# Nanobody design against ribosomal protein uS5

The target is small ribosomal subunit protein uS5 from the Parcubacteria group.

Target sequence: MLGIRRVARVMAGGRRFNFSVCMVLGDKKGRVGVGLGKAADTQLAIEKASRAAKRHMITLDLTKTNSIKRNISAKYCASVVEIRPSPGRGLVAGSAVRSVLELAGVTDVTAKILSRSHNSINNARAAMKALSTIVKN

Starting nanobody, numbered sequentially along its chain: QVQLVESGGGLVQAEGSLRLSCLVSGDTSNALYMGWYRQAPGKQREFVARIFPNGKTQYADSVRGRFTISKDNSKKTLYLQMGSLQPEDTAVYYCRLDAFEDYWGQGTQVTVSS

Co-folded model of the target and the binder:
Amino acid sequence: MLGIRRVARVMAGGRRFNFSVCMVLGDKKGRVGVGLGKAADTQLAIEKASRAAKRHMITLDLTKTNSIKRNISAKYCASVVEIRPSPGRGLVAGSAVRSVLELAGVTDVTAKILSRSHNSINNARAAMKALSTIVKN
Amino acid sequence: QVQLVESGGGLVQAEGSLRLSCLVSGDTSNALYMGWYRQAPGKQREFVARIFPNGKTQYADSVRGRFTISKDNSKKTLYLQMGSLQPEDTAVYYCRLDAFEDYWGQGTQVTVSS
């Protein structure tokens, strides 16, 4: 069963409103995906984002305690994210990065957004990019 | 902007092998990974394989052990080595790059005869 969470909804202006929606899908057992959908209707944008997230899902190589084996980091556009093991402390993470890690079932890590960027979409994608370095074959 | 051009498709007998190539041009600095998808007649496009910038790979269960994805960064080329081909592998195969926008090639036909 896949959990789902919206991490961003952005309205682009002009003569017509368009929504960009970022969704995170995960099974809380090491599988997680992030997708973006764009549409004039919020529900359609959510459906598109959810399909994209499912298409992009990756499977993580987690420890037996659902943590990670080493420090990982990534940059995506202006967003820089660092994730490190922190045994016994549960999941310490904020905003979009927390949503990615929580739905992935990752715990006992501390994540920091090292950049000044508040772009939730890019922060979620930076987290996914960092996680892509610890994928299972 | 990114362009993807597939090649290497064709007709092959069951249990045969084929190697697909995808030439990549343009700015790929924001890419998360690259991969192959396929679409059989009357079916939805499905994931086949992907490769991450650090070389790690993932495969659909239906192709694990038979297909190998690889890349040659000096040639800007993504490969899919397909072995032990079966008629069920018949499809149009698409190269894909996952970035801010999804980039797709135009596809190359693979037909596996029995």

Every structure and binding outcome described here is a computer prediction, not a measurement.

## Step 1: p.Arg50Gly

What happens when the nanobody's Arg50, in CDR2, gives up its side chain?

Result: The mutation is predicted to impair binding. Arg50 lies against target His56 and hydrogen-bonds to the target backbone at Arg55, His56 and Met57, where a helix runs into a loop. Glycine has nothing to reach with, which probably explains why the variant cannot be placed reliably. The starting nanobody remains the working design.

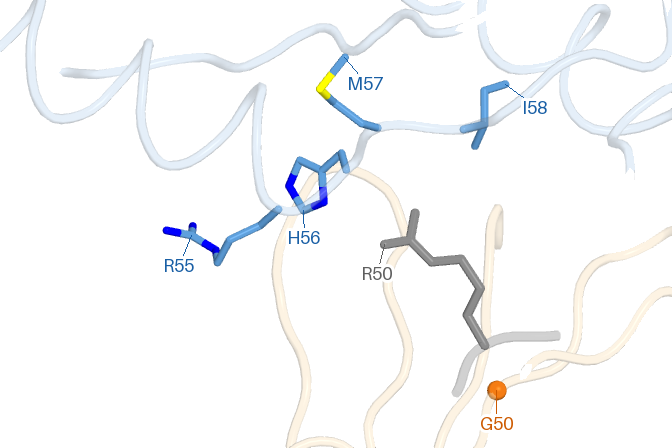
The p.Arg50Gly site near target Arg55, His56, Met57 and Ile58, with the old side chain gray, the new residue orange and the target blue. These views use one predicted model apiece and draw its polar contacts as dashes; the text counts only contacts that most of the models share.

## Step 2: p.Phe100Met

How does a flexible methionine compare with an aromatic ring in CDR3?

Result: This variant underperforms in silico and is set aside. The nanobody's Phe100 rests on target Tyr76, a strand residue, and also hydrogen-bonds to it through its own backbone. With methionine, the binding geometry becomes uncertain. A long, mobile chain may fill this space less neatly than a flat ring.

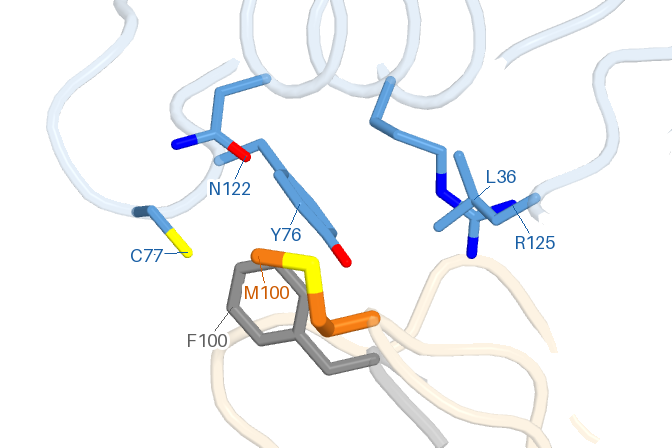
The p.Phe100Met site with target Leu36, Tyr76, Cys77, Asn122 and Arg125.

## Step 3: p.Asp98Arg

What does reversing a charge in CDR3 do?

Result: It is predicted to impair binding severely, and Asp98 stays. This nanobody aspartate presses against target His56 and hydrogen-bonds to it, while the arginine variant yields no dependable complex. A bulky positive group is plausibly unwelcome so close to target Arg55 and the nanobody's own Arg96.

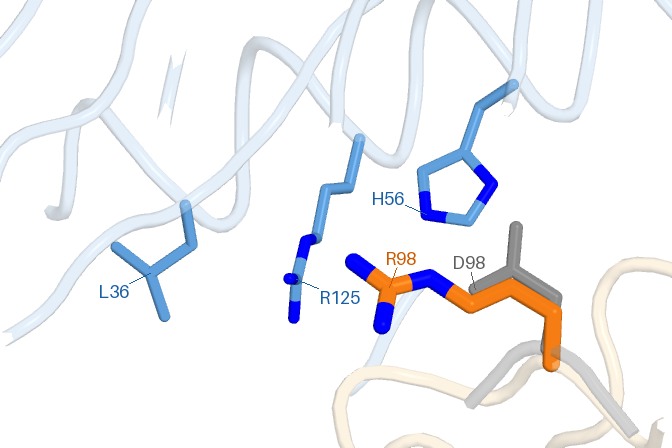
The p.Asp98Arg variant laid onto the earlier design's pose, with target Leu36, His56 and Arg125.

## Step 4: p.Tyr33Phe

Does removing a hydroxyl group from CDR1 matter?

Result: The variant outperforms the starting nanobody in silico and becomes the working design. Tyr33 sits against target His56, whereas Phe33 meets target Ile58. The backbone of nanobody Phe100 also gains a hydrogen bond to target His56. A ring without a polar tip may settle more easily beside the greasy isoleucine.

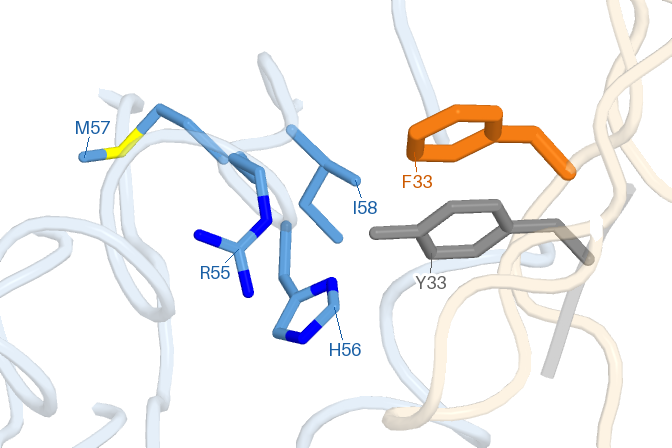
The p.Tyr33Phe site with target Arg55, His56, Met57 and Ile58.

## Step 5: p.Ser29Gly/p.Thr57Asn

How do a glycine in CDR1 and an asparagine in CDR2 fare together?

Result: The pair is predicted to impair binding and is dropped. Nanobody position 29 keeps its backbone hydrogen bond to target Lys129. Thr57 only grazes target Asn137, while Asn57 hydrogen-bonds to that residue's backbone. These contacts do not explain the loss, and neither mutation can be singled out.

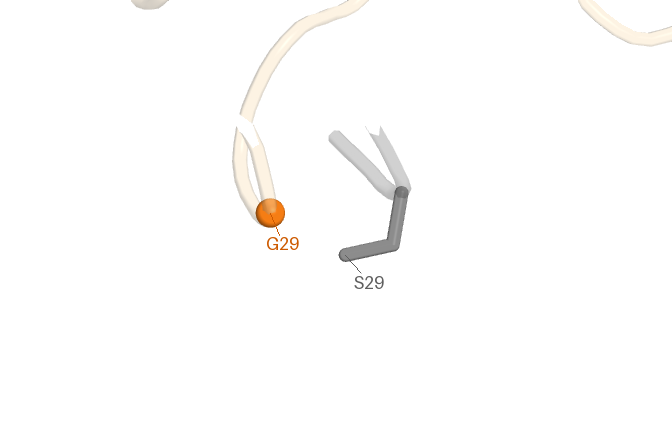
The p.Ser29Gly site, with no target residue close enough to be drawn.

## Step 6: p.Lys56Pro/p.Arg96Gln

What follows from removing positive charges in both CDR2 and CDR3?

Result: The variant underperforms in silico, so the working design stands. Nanobody Lys56 lies along target Val135 and Asn137, but proline reaches only Val135. Arg96 hydrogen-bonds to the backbone of target Arg55 despite their like charges, while glutamine makes no lasting contact.

Elsewhere, nanobody Phe33 picks up target His56 and Arg50 bonds to the Arg55 backbone, but Phe100 loses its hold on target His56 and Met128. The lost contacts may outweigh any relief from repulsion.

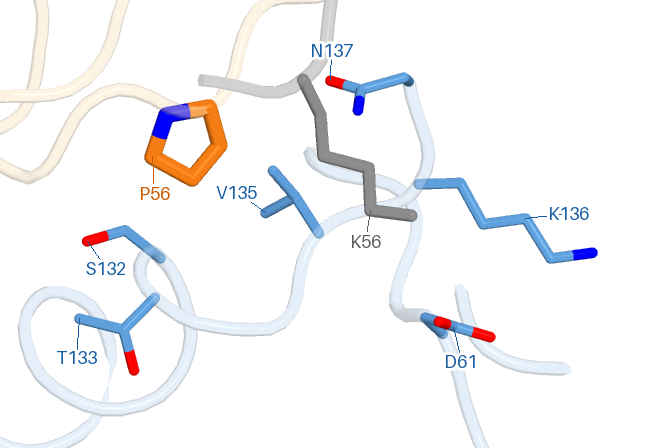
The p.Lys56Pro site with target Ser132, Thr133, Val135, Lys136 and Asn137.

## Step 7: p.Leu32Asn/p.Phe100Leu

What is the effect of a polar residue in CDR1 combined with a leucine in CDR3?

Result: Together they are predicted to impair binding sharply, and neither is kept. Nanobody Leu32 covers target Met128, Lys129 and Ser132. Phe100 leans on target Tyr76, Arg125 and Met128, and its backbone bonds to His56. The variant has no trustworthy placement. Both mutations shrink the nonpolar surface facing the same target helix, a likely but shared cause.

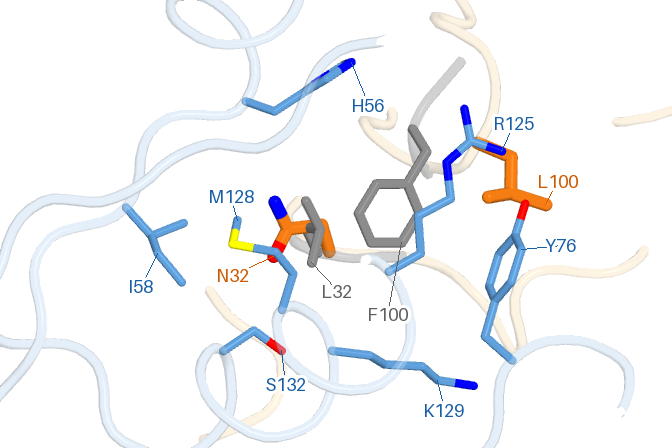
The p.Leu32Asn/p.Phe100Leu variant laid onto the earlier design's pose, with target Tyr76, Arg125, Met128, Lys129 and Ser132.

## Step 8: p.Asp102Tyr

How does the nanobody respond when an acid late in CDR3 becomes aromatic?

Result: It underperforms in silico by a wide margin, and Asp102 is retained. The aspartate forms a salt bridge with target Arg55. Uncharged tyrosine cannot reproduce that pairing, and the complex becomes poorly defined. Because this mutation is tested alone, it suggests that the salt bridge is an important anchor.

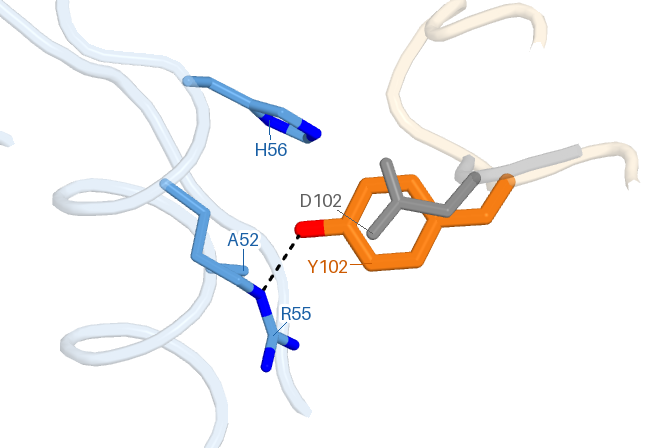
The p.Asp102Tyr site with target Ala52, Arg55 and His56.

## Step 9: p.Ser29Gln/p.Arg96Glu

What comes of a longer side chain in CDR1 and a charge reversal in CDR3?

Result: Predicted binding is essentially unchanged, as is the working design. Nanobody Gln29 keeps the hydrogen bond to target Lys129, which runs through the backbone. Glu96 gives up the arginine's bond to the target Arg55 backbone and finds no stable partner. Removing the repulsion with Arg55 may roughly offset that loss.

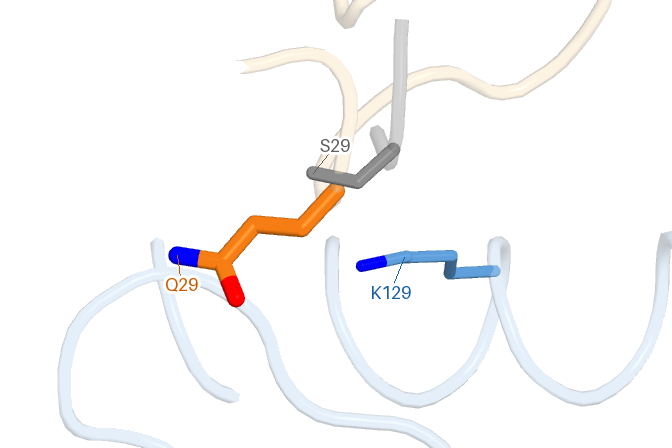
The p.Ser29Gln site with target Lys129.

## Step 10: p.Asn54Ser

What happens when a polar side chain in CDR2 is shortened?

Result: The mutation is predicted to impair binding greatly and is discarded. Nanobody Asn54 fits against target Thr133, at the end of a helix, and hydrogen-bonds to its backbone. With serine, no clear binding arrangement emerges. Its hydroxyl probably falls short of the spot that the amide reaches.

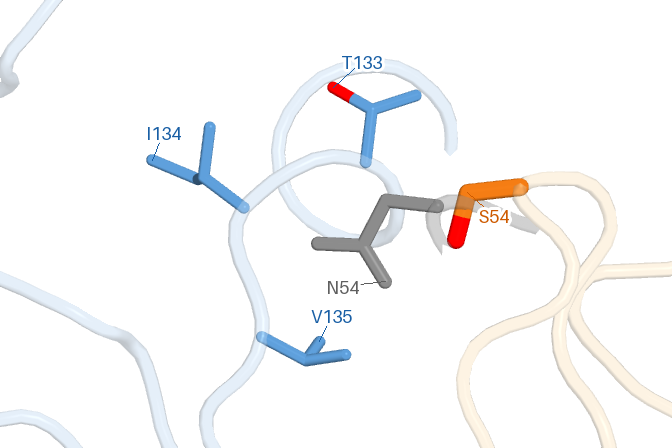
The p.Asn54Ser site with target Thr133, Ile134 and Val135.

## Step 11: p.Asn54Gln/p.Phe100Tyr

How do two conservative enlargements, in CDR2 and CDR3, perform?

Result: They underperform in silico and are not carried forward. Nanobody Gln54 still touches target Thr133 but loses the hydrogen bond. Tyr100 keeps target Tyr76 but lets go of Arg125, Met128 and the bond to His56. Either could be responsible, though alongside step 10 this hints that position 54 needs the particular reach of asparagine.

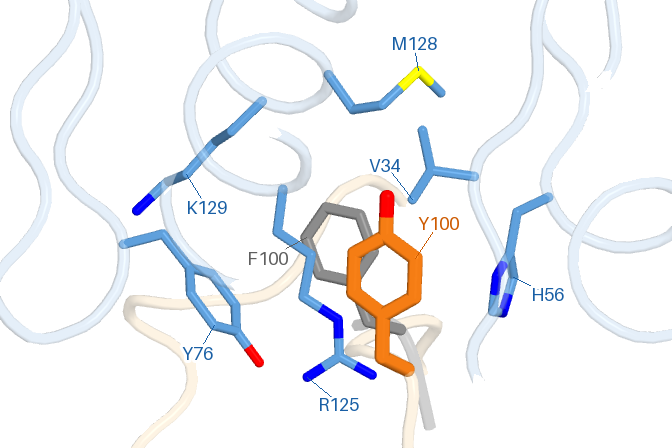
The p.Phe100Tyr site with target His56, Tyr76, Arg125, Met128 and Lys129.

## Step 12: p.Pro53Asn/p.Gln58Asn

What do two new asparagines do to CDR2?

Result: A large impairment of binding is predicted, so both are left out. Nanobody Pro53 just brushes target Ser132, and Gln58 hydrogen-bonds to the backbone of target Lys136. The variant cannot be positioned with any certainty. Losing proline may loosen the loop that presents Phe52 and Asn54, or the shorter residue 58 may miss its partner.

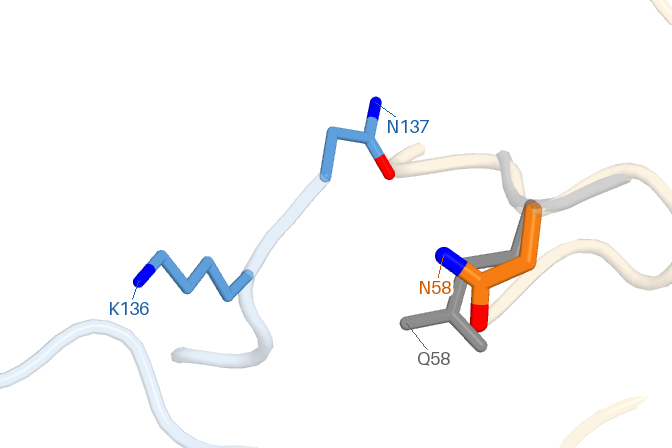
The p.Gln58Asn site in the variant laid onto the earlier design's pose, with target Lys136 and Asn137.

## Step 13: p.Asp98Arg

How does this charge reversal behave now that the nanobody carries Phe33?

Result: Once again it underperforms heavily in silico and is rejected. Asp98 still nestles against target His56 and hydrogen-bonds to it, and arginine again leaves the complex unresolved. The same outcome in both backgrounds supports the idea that a long, positive side chain does not suit this spot.

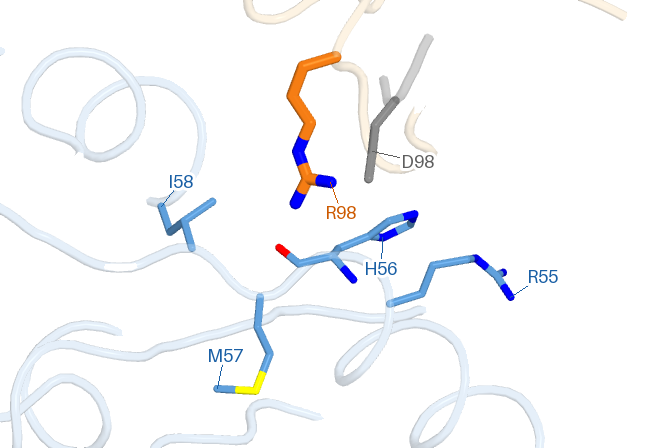
The p.Asp98Arg site with target Arg55, His56, Met57 and Ile58.

## Step 14: p.Ser29Gly/p.Asp98Asn

What happens when a CDR1 glycine accompanies an acid-to-amide swap in CDR3?

Result: This combination is predicted to impair binding markedly, leaving the working design in place. The nanobody's bonds from Ser29 to target Lys129 and from Asp98 to target His56 can no longer be assessed, because the placement is unreliable. Asparagine keeps the shape of aspartate, so the missing charge may matter. However, Gly29 also appears in the loss at step 5 and could contribute.

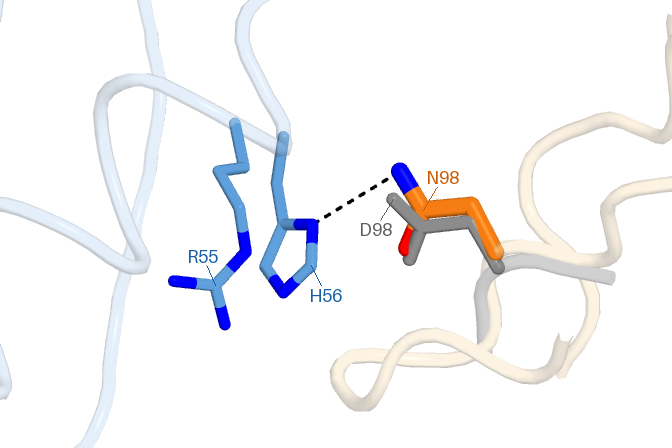
The p.Asp98Asn site with target Arg55 and His56.

## Step 15: p.Arg96Glu/p.Asp98His

What if the CDR3 acid moves from position 98 to 96, with histidine taking its place?

Result: The pair is predicted to improve binding, and both mutations join the working design. Nanobody Glu96 trades the arginine's bond to the target Arg55 backbone for a hydrogen bond to target His56. His98 stays against His56 without the bond that aspartate makes.

Nanobody Phe33 now meets target His56, while Arg50 and Asn54 gain bonds to the target backbone at Arg55 and Val135, respectively. The bonds from nanobody Gln58 to target Lys136 and from Phe100 to His56 disappear. Since Glu96 has no partner in step 9, the mutations may cooperate, with glutamate inheriting the role of Asp98.

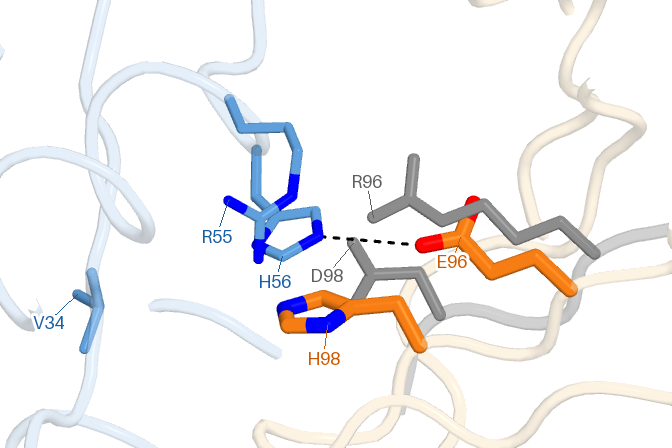
The p.Arg96Glu/p.Asp98His sites with target Val34, Arg55 and His56.

## Step 16: p.Arg50Trp/p.Phe100Ser

How does adding a large ring to CDR2 while taking one from CDR3 turn out?

Result: The variant outperforms the working design in silico and replaces it. Nanobody Trp50 lies against target His56, in place of the arginine's bond to the Arg55 backbone, and framework Tyr37 now bonds to that backbone. Where Phe100 rests on target Tyr76, Arg125 and Met128, Ser100 uses its backbone to hydrogen-bond to Tyr76 and Arg125.

Nanobody Leu32 shifts from target Met128 toward Tyr76 and Arg125, while Ser29 and Asn30 lose their bonds to target Lys129. Tryptophan supplies bulk that glycine lacks, and serine may make room for Leu32 in a way the larger replacements do not. Neither mutation can be credited alone.

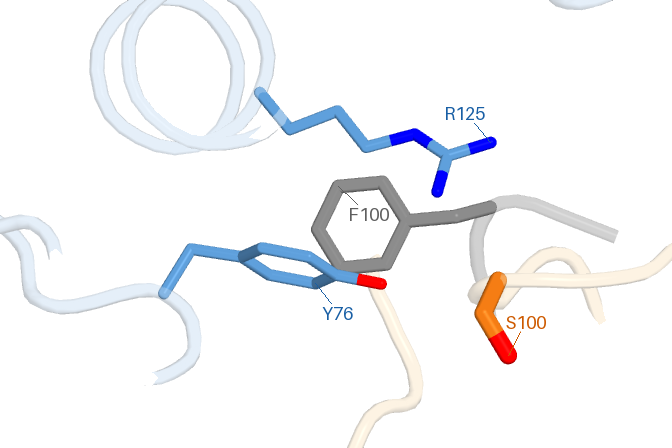
The p.Phe100Ser site, with the old binder laid onto the new pose, near target Tyr76 and Arg125.

## The final design

The best design overall carries p.Tyr33Phe/p.Arg50Trp/p.Arg96Glu/p.Asp98His/p.Phe100Ser. It far outperforms the starting nanobody in silico, although its modelled interface is only moderately certain.

Final sequence: QVQLVESGGGLVQAEGSLRLSCLVSGDTSNALFMGWYRQAPGKQREFVAWIFPNGKTQYADSVRGRFTISKDNSKKTLYLQMGSLQPEDTAVYYCELHASEDYWGQGTQVTVSS

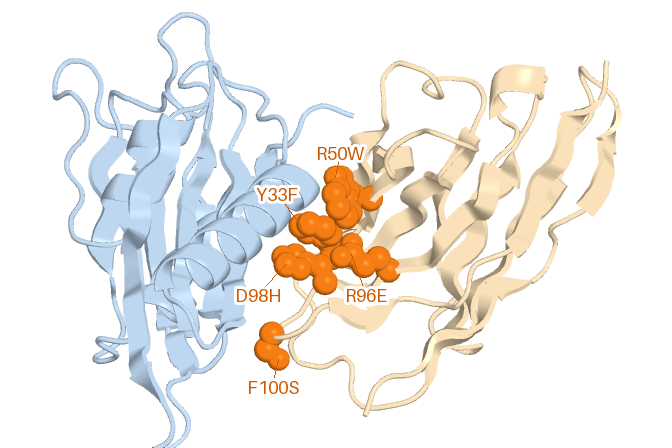
The whole final complex, with the target pale blue, the nanobody pale orange and the side chains that differ from the start as orange spheres.

## What this target wants from a binder

The predictions favor an interface centered on target Arg55 and His56. Arg55 pairs with an acid, nanobody Asp102, and is flanked by framework Tyr37 and Trp104. His56 is surrounded by the rings of nanobody Phe33, Trp50 and His98, with Glu96 supplying a hydrogen bond.

At target Tyr76, Arg125 and Lys129, the models favor nonpolar cover from nanobody Leu32 and backbone bonds from position 100, where a small serine works in company with Trp50. Nanobody Phe52 covers target Ile58, Ser132 and Val135, Asn54 fits against target Thr133, and Gln58 reaches the target backbone at Thr59 and Lys136.

The predictions argue against replacing nanobody Asp102 with an uncharged ring, shortening Asn54, or placing glycine at 50, arginine at 98 or methionine at 100. They also favor keeping an acid at 96 or 98, since every variant without one underperforms in silico.